Scientist: A phenylalanine in one of the target's loops sits among several antibody side chains. The target is a SET domain-containing protein from Bradyrhizobium: MLIVDTILKPDQFGGIGLFSPTHLPKDALVWIHNPIVDIAVTPEQYKALAPTFQALLDKHAYPRDHKANDGVVEYNADNARFMNHSSCPNTYQGDHCRIYTARDIKPGEELTCDYLSFDPSCDLSWNKEESPNVCAATV

The starting antibody Fv, numbered sequentially along each chain, is: VH: EVKLVESGGGLVQPGGSLSLSCAASGFYFGAYFMTWVRQPPGKALEWLALIRDIDLGETTEYSASVKGRFTISRDNSQSILYLQMNALRAEDSATYYCTRLRQKLKHLDYWGQGTTLTVSS VL: DIQMTQSPASLSVSVGETVTITCRATKNTDNFVAWYQQKQGRSPQLLVYAARLLGDGVPSRFSGSGSGTQFSLRINSLQSEDFGNYYCQHGYELPFTFGGGTKLEIK

The predicted pose of the binder on its target:
Amino acid sequence: MLIVDTILKPDQFGGIGLFSPTHLPKDALVWIHNPIVDIAVTPEQYKALAPTFQALLDKHAYPRDHKANDGVVEYNADNARFMNHSSCPNTYQGDHCRIYTARDIKPGEELTCDYLSFDPSCDLSWNKEESPNVCAATV
Amino acid sequence: EVKLVESGGGLVQPGGSLSLSCAASGFYFGAYFMTWVRQPPGKALEWLALIRDIDLGETTEYSASVKGRFTISRDNSQSILYLQMNALRAEDSATYYCTRLRQKLKHLDYWGQGTTLTVSS
Amino acid sequence: DIQMTQSPASLSVSVGETVTITCRATKNTDNFVAWYQQKQGRSPQLLVYAARLLGDGVPSRFSGSGSGTQFSLRINSLQSEDFGNYYCQHGYELPFTFGGGTKLEIK
């Protein structure tokens, strides 16, 4: 769930991106996991959904736990689903499934995250410091 | 299972026209960007065109090599992708592939088997 | 436009060996790079996307690495079914461009 004001604008590829209309300081909280907004869908539930909604999930949902391979996906019911990928993002994942700004964000700047570094198995443990906030592929 | 099947290739004279089609199945076609990529005999791949999904108004983009001569289009009710090719030249001789674009990470995850165009006098 | 320079142009290697193919971009591509395998007489198939993620059903002996302008595809314990052509592709901006290809021949 986004907890800051955002706007949707065309990205540089002719798709949709998520932008901040205001300045955000470094380490500002921008997103928290909320099961009312960030919805888990099982394979059985997926089969019961309308084809048009299945297409939305196919486009925007991500595996809830990539390693579990249980077929459960999660999608954002708010505009967070439009946040684009970068390997050098201006956000990072902190503890407790929270997303923060990695640096000062100028008004009108696109918010990005590293899709490959997000840990969807987040827990309520209060001392996780392994969030990636570096601009580099390590593989 | 995702499947893409191209058709409409053949032999055409220089300056001629040809229309390719790609029948898509196994996914909600209208929700995806679709592209055409070609490969001349024994040569590398060349991206030609893309068409965006329904939500983005099915807007199009073209490579400089085909802009103004080729037109990409889609019929979402029948799940068919088209490529209208006009003013054909010898350098347009290639195998043409229909591909599905994953817009978030910008990769081509499914390819058809291709259809071959030969432009020859 | 971003040009993708792929090397080597061809390799002749034995089954069980490790092969590395490289791809260099003339401009930053972030990690929007994919790798495709094309077996003789067949269409390309996705191997790697986002520089390092494996496509569905791709064996774990394949791996991708790199970011920015320098990328590699590695094939460990090469199998007889791995011969063919390999192409890199950037998706950072339009037009998408491909590397010139690498022909992998197995002795």
């Amino acid at each position: 769930m986004l907890i800051v004001d955002t706007i949707l604008k065309p990205d540089q590829f002719g798709g949709i991106g998520l932008f901040s209309p205001t300045h955000l300081p470094k380490d500002a909280l921008v997103w928290i996991h909320n099961p009312i907004v960030d919805i888990a869908v099982t394979p059985e539930q997926y089969k019961a959904l309308a084809p048009t909604f299945q297409a939305l999930l196919d486009k925007h949902a991500y595996p809830r736990d990539h390693k579990a391979n249980d077929g459960v996906v999660e999608y954002n019911a708010d505009n967070a689903r439009f946040m684009n990928h970068s390997s050098c993002p201006n956000t990072y994942q902190g503890d407790h499934c929270r997303i923060y700004t990695a640096r000062d964000i100028k008004p009108g700047e696109e918010l990005t995250c590293d899709y490959l570094s997000f840990d969807p198995s987040c827990d309520l443990s209060w001392n996780k410091e392994e969030s990636p906030n570096v601009c580099a592929a390590t593989v | 299972e995702v499947k893409l099947v191209e058709s409409g290739g053949g032999l055409v004279q220089p300056g001629g026209s040809l229309s390719l089609s790609c029948a898509a199945s196994g996914f909600y076609f209208g929700a995806y960007f679709m592209t055409w990529v070609r490969q001349p005999p024994g040569k590398a791949l060349e991206w030609l065109a893309l068409i965006r999904d329904i939500d983005l108004g099915e807007t199009t983009e073209y490579s400089a090599s085909v802009k103004g001569r080729f037109t990409i289009s889609r019929d979402n009710s029948q799940s068919i992708l088209y490529l209208q090719m006009n003013a054909l030249r010898a350098e347009d001789s290639a195998t043409y592939y229909c591909t599905r674009l994953r817009q978030k990470l910008k990769h081509l995850d499914y390819w058809g088997q291709g259809t071959t165009l030969t432009v020859s006098s | 436009d971003i040009q993708m320079t792929q090397s080597p142009a061809s390799l002749s290697v034995s089954v069980g060996e490790t092969v590395t193919i490289t791809c260099r971009a003339t401009k930053n591509t972030d990690n929007f790079v994919a790798w495709y395998q094309q077996k003789q007489g067949r269409s390309p198939q996705l191997l790697v996307y986002a520089a390092r993620l494996l496509g569905d059903g791709v064996p774990s002996r394949f791996s991708g690495s790199g970011s920015g302008t320098q990328f590699s595809l590695r094939i460990n314990s090469l199998q007889s079914e791995d011969f063919g052509n390999y192409y890199c592709q950037h998706g950072y901006e339009l037009p998408f461009t491909f590397g010139g290809g690498t022909k992998l021949e197995i002795k």

What are we judging by?

Colleague: Every structure and every verdict on binding is computed, not measured. That phenylalanine is F13. Residues labelled heavy-chain or light-chain are the antibody's, and unlabelled ones are the target's.

Scientist: What does light-chain L94->Y do?

Colleague: It ranks higher and becomes the working design. The CDR-L3 leucine rests against F13, whereas the tyrosine only grazes it, and three other contacts with F13 fade. Meanwhile heavy-chain Y32 gains contact with A55 and a hydrogen bond to D58. A small shift in pose may be responsible, since the tyrosine's own contacts don't explain the gain.

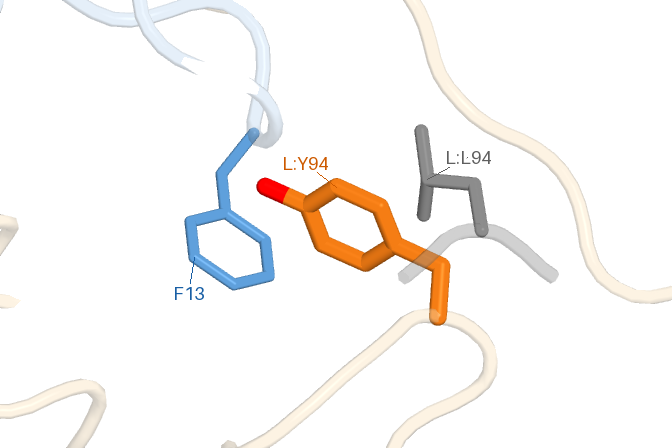
Light-chain L94->Y beside F13, with the old side chain gray, the new one orange and target residues blue. Only one of the repeated predictions is pictured each time, with dashes for its possible hydrogen bonds; the description keeps to bonds found in a majority of the models.

Scientist: And light-chain D30->T?

Colleague: That is predicted to weaken binding, so the aspartate stays. From CDR-L1 it hydrogen-bonds to H85 through its backbone, and to both the backbone and side chain of S87. Threonine merely lies against S87. A carboxylate, able to accept several hydrogen bonds, probably suits this serine-rich loop better.

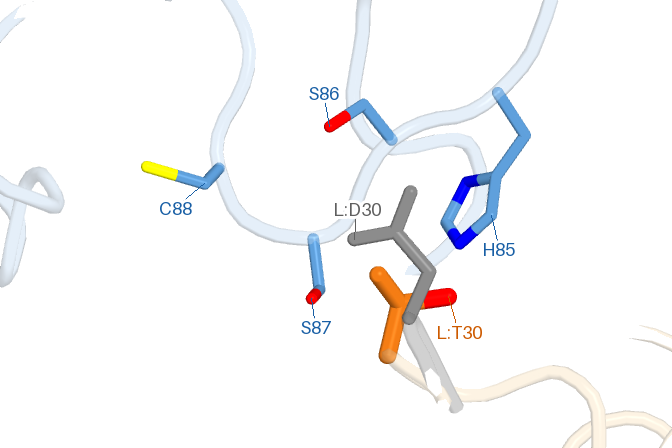
Light-chain D30->T with target H85, S86, S87 and C88.

Scientist: How about heavy-chain D53->H + light-chain F32->Y?

Colleague: The pair ranks far lower and is dropped. The CDR-H2 aspartate loses its salt bridge to K59, which histidine hardly reaches. Two more bridges go, from heavy-chain D55 to K59 and heavy-chain R102 to D58. The tyrosine adds a hydrogen bond to the H85 backbone. Lost charge pairing seems the likelier cause, though neither change is tested alone.

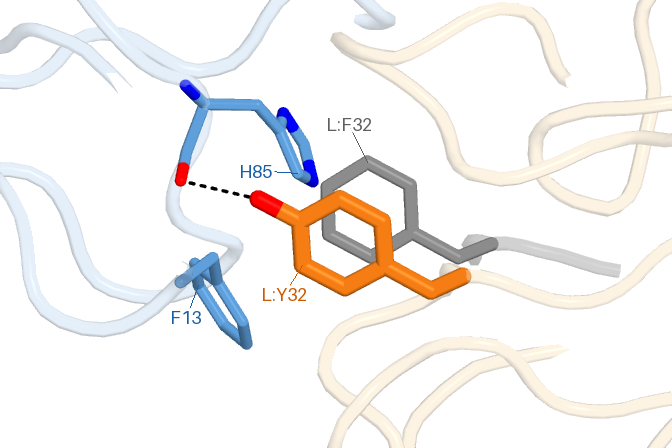
Light-chain F32->Y with target F13 and H85.

Scientist: What happens with heavy-chain K104->Y + light-chain F32->L + light-chain A50->K + light-chain L54->I?

Colleague: This variant is far less likely to bind, by the model, and is set aside. It has no reliable placement on the target, so there are no new contacts to read. In the working design, the CDR-H3 lysine hydrogen-bonds to Y115 and the backbones of R81 and M83, and light-chain F32 leans on H85. The other two only brush L116 and N69. A bulky tyrosine might not fit the lysine's place, but any of the four could contribute.

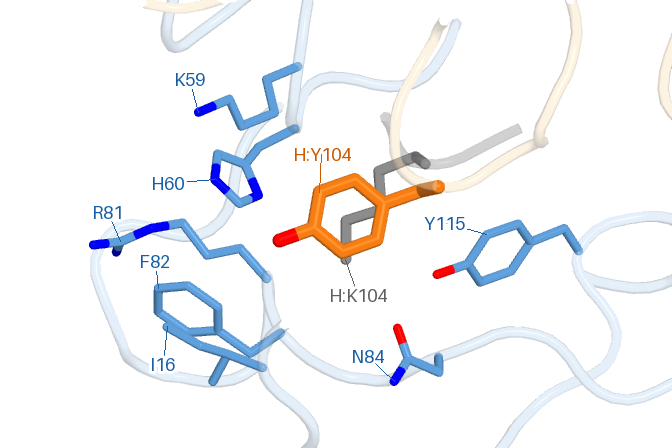
Heavy-chain K104->Y with target residues including H60, R81 and Y115.

Scientist: And light-chain N31->D?

Colleague: It ranks about level, and the asparagine stays. That CDR-L1 residue has only a faint contact with S87. Aspartate brings a negative charge near D114, and hydrogen bonds to H85 and L116 disappear elsewhere, while light-chain L54 gains contact with N69. The net effect appears small.

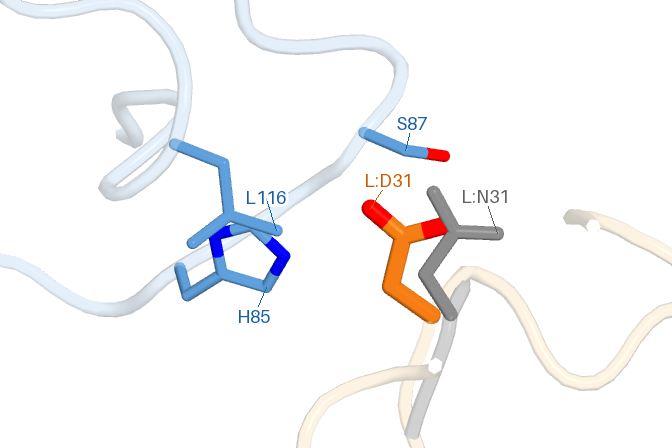
Light-chain N31->D with target H85, S87 and L116.

Scientist: What of heavy-chain L56->Q + heavy-chain R100->I + heavy-chain L105->R + light-chain L54->F?

Colleague: They underperform badly in silico and are discarded. The model cannot settle on a binding position. Beforehand, heavy-chain L56 covers G15 and I16, heavy-chain R100 pairs with D58, and heavy-chain L105 sits against Y115; light-chain L54 just skims N69. Making two greasy contacts polar while removing a salt bridge is plausibly costly, but the effects can't be separated.

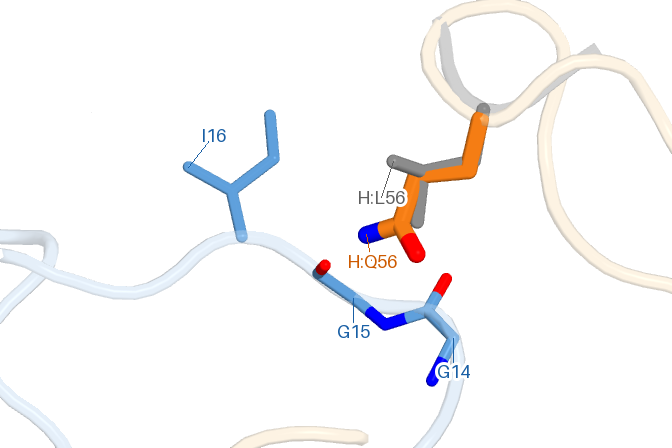
Heavy-chain L56->Q with target G14, G15 and I16, the variant laid onto the earlier design's pose.

Scientist: How does heavy-chain Y28->L + heavy-chain K106->R fare?

Colleague: It outperforms the working design in silico, and both changes carry forward. In CDR-H1, leucine keeps the tyrosine's contact with T52 but gives up A55. In CDR-H3, arginine reaches F13, where lysine has no lasting contact, and light-chain D30 gains a hydrogen bond to S86. Arginine's flat, charged end suits an aromatic ring, which may help, though the credit belongs to the pair.

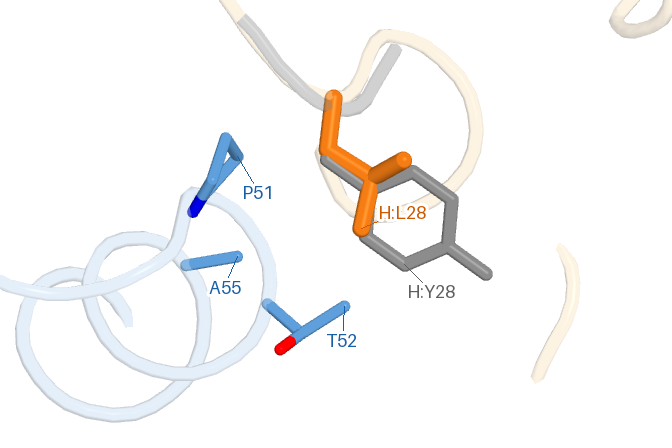
Heavy-chain Y28->L with target P51, T52 and A55.

Scientist: And light-chain G91->Y?

Colleague: The variant ranks lower, so glycine remains. This CDR-L3 position just grazes F13, and the tyrosine finds no stable partner on the target. Light-chain D30 loses hydrogen bonds to H85 and S86, although light-chain N31 gains one to H85. The added bulk may disturb the neighbouring loop.

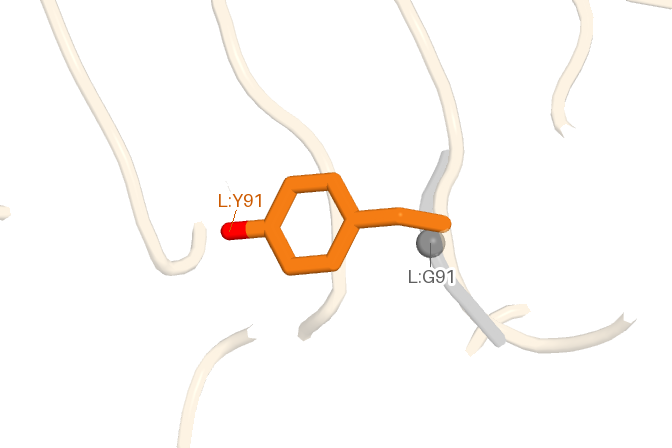
Light-chain G91->Y, with no target residue close enough to be drawn.

Scientist: What about heavy-chain F33->W + heavy-chain L101->F + light-chain R52->K + light-chain F96->L?

Colleague: Together they are predicted to strengthen binding, and all four join the working design. Neither heavy-chain position holds a steady contact beforehand. Now the CDR-H1 tryptophan spreads over F13, G14 and G15, and the CDR-H3 phenylalanine meets F13. Glycines leave backbone exposed for a broad ring to cover, so these aromatics are plausible contributors. Light-chain L96 still touches F13, while light-chain K52 stays on L116 without the arginine's hydrogen bond. Elsewhere, heavy-chain K104 gains a hydrogen bond to H60, and heavy-chain D55 loses its bridge to K59.

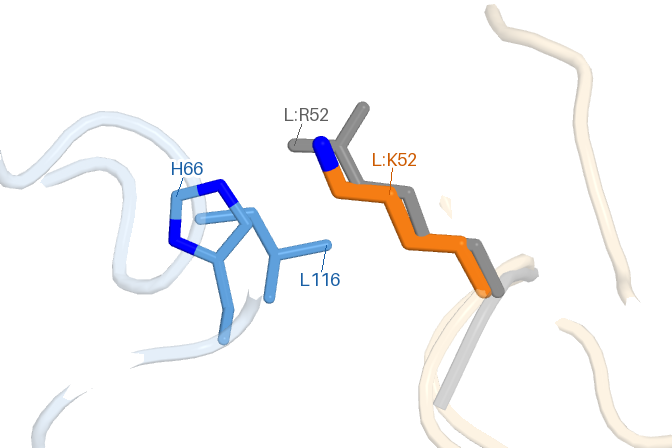
Light-chain R52->K with target H66 and L116.

Scientist: And light-chain L53->Y?

Colleague: Predicted binding is essentially unchanged, and leucine is kept. Either side chain reaches from CDR-L2 to P63, H66 and L116. Light-chain Y49 gains contact with P63, but leucine seems to cover this patch adequately already.

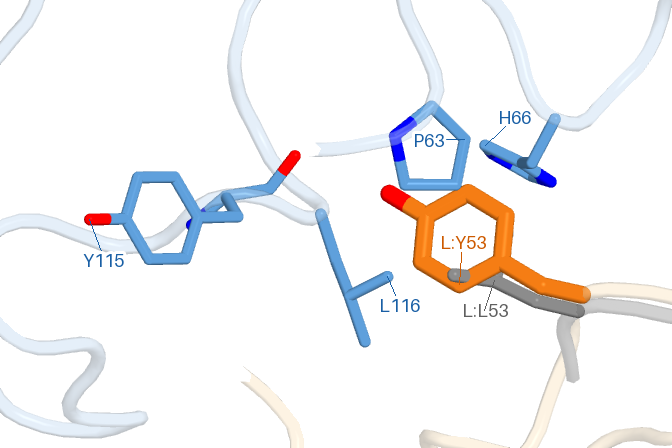
Light-chain L53->Y with target P63, H66, Y115 and L116.

Scientist: What comes of heavy-chain L28->I + heavy-chain A31->Y?

Colleague: The ranking hardly moves, so neither is adopted. Isoleucine touches P51 and T52, where leucine now touches T52 and A55. The tyrosine adds contact with T52 and A55 and keeps the alanine's backbone hydrogen bond to K59. More coverage of this helix brings no evident benefit here.

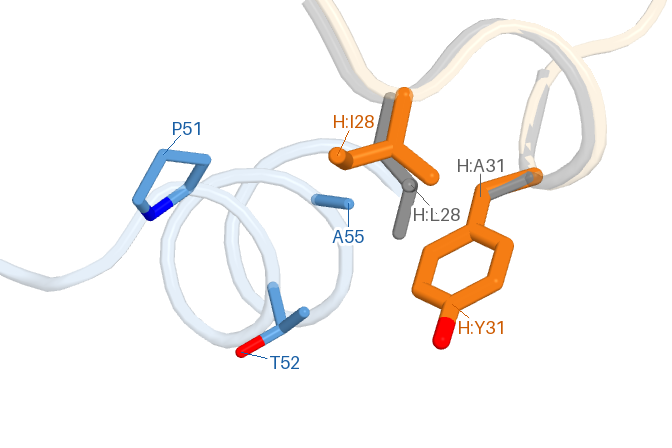
Heavy-chain L28->I + heavy-chain A31->Y with target P51, T52 and A55.

Scientist: And heavy-chain K104->Q?

Colleague: It performs about the same in silico, and lysine stays. Glutamine keeps the packing and hydrogen bonds with H60 and Y115, losing only the bond to the R81 backbone. That suggests a flexible hydrogen-bond donor serves here even without a positive charge.

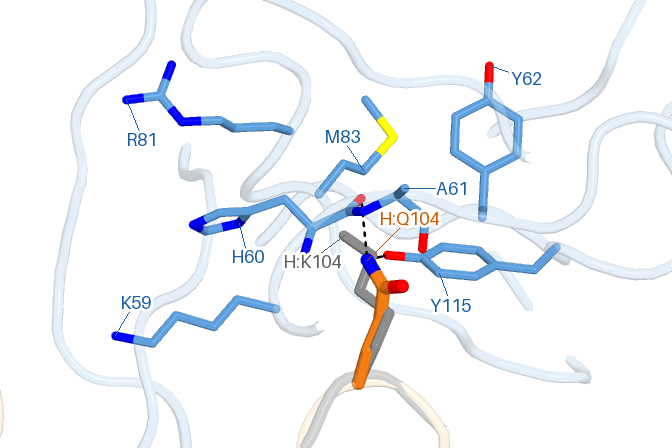
Heavy-chain K104->Q with target residues including H60, R81 and Y115.

Scientist: How about heavy-chain L28->A + heavy-chain W33->F + heavy-chain F101->L + light-chain Y94->L?

Colleague: This ranks far lower and is not kept. The three replacements around F13 still touch it, but heavy-chain position 33 no longer covers G14 and G15. Light-chain Y94 by now hydrogen-bonds to the F13 backbone, which a leucine side chain cannot do. The alanine loses T52 and scarcely reaches A55, and heavy-chain R100 loses its bridge to D58. Side-chain size seems to matter across this group, though no single change is isolated.

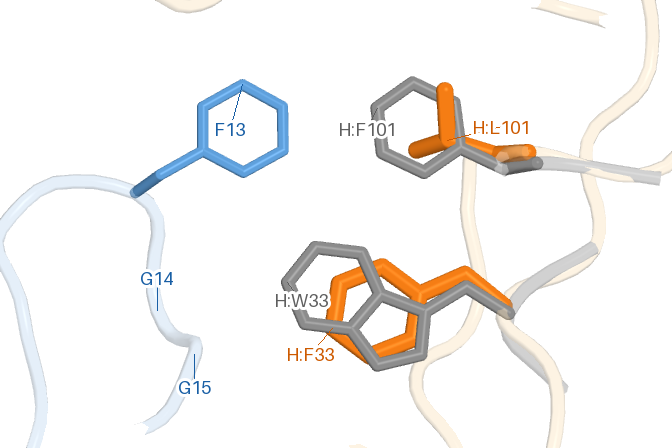
Heavy-chain W33->F + heavy-chain F101->L with target F13, G14 and G15, the old binder laid onto the new pose.

Scientist: And heavy-chain K104->H + light-chain F32->W + light-chain Y49->R + light-chain Y94->F?

Colleague: By the model, that variant is less likely to bind, and the working design stands. Histidine keeps the hydrogen bond to H60 but loses those to R81 and Y115. Phenylalanine, lacking a hydroxyl, loses the bond to the F13 backbone. The tryptophan still lies on H85, and the framework position remains at the edge of P63. Heavy-chain R100 also loses its bridge to D58. The missing polar contacts may together account for the drop.

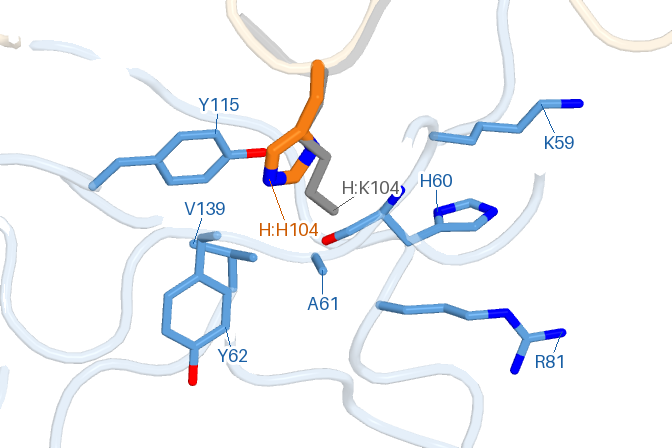
Heavy-chain K104->H with target residues including H60, R81 and Y115.

Scientist: Which design is best overall?

Colleague: The one with heavy-chain Y28->L + F33->W + L101->F + K106->R and light-chain R52->K + L94->Y + F96->L. It ranks far higher than the start, with a confidently predicted interface. Its sequence is: VH: EVKLVESGGGLVQPGGSLSLSCAASGFLFGAYWMTWVRQPPGKALEWLALIRDIDLGETTEYSASVKGRFTISRDNSQSILYLQMNALRAEDSATYYCTRFRQKLRHLDYWGQGTTLTVSS VL: DIQMTQSPASLSVSVGETVTITCRATKNTDNFVAWYQQKQGRSPQLLVYAAKLLGDGVPSRFSGSGSGTQFSLRINSLQSEDFGNYYCQHGYEYPLTFGGGTKLEIK

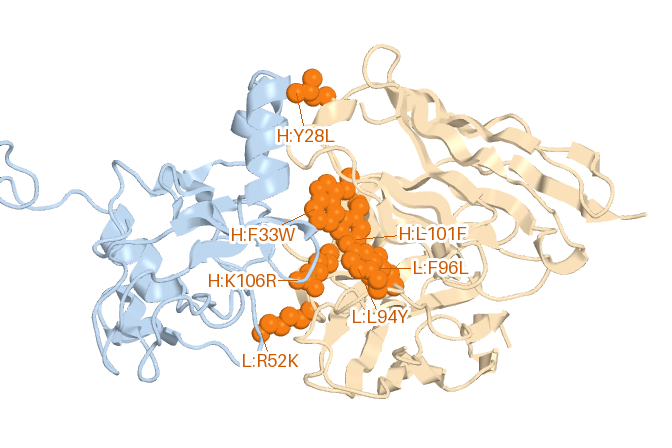
The whole final complex, target pale blue and binder pale orange, with side chains that differ from the start as orange spheres.

Scientist: So what does this target want from a binder?

Colleague: The predictions favor enclosing the F13 to G15 stretch with aromatics at heavy-chain 33 and 101 and tyrosine at light-chain 94, alongside arginines at heavy-chain 52 and 106. On the helix, they favor complementary charges: heavy-chain D53 for K59, and heavy-chain R100 and R102 for D58. Heavy-chain 104 suits a flexible donor, lysine or glutamine, for H60 and Y115, and light-chain 30 suits aspartate for the H85 to S87 loop. Leucines at heavy-chain 56 and 105 and light-chain 53 cover I16, Y115 and L116.

They disfavor threonine at light-chain 30 and tyrosine at light-chain 91. With less certainty, because the changes come in groups, they also argue against removing the salt bridges, putting a ring at heavy-chain 104, or shrinking the aromatic cluster around F13.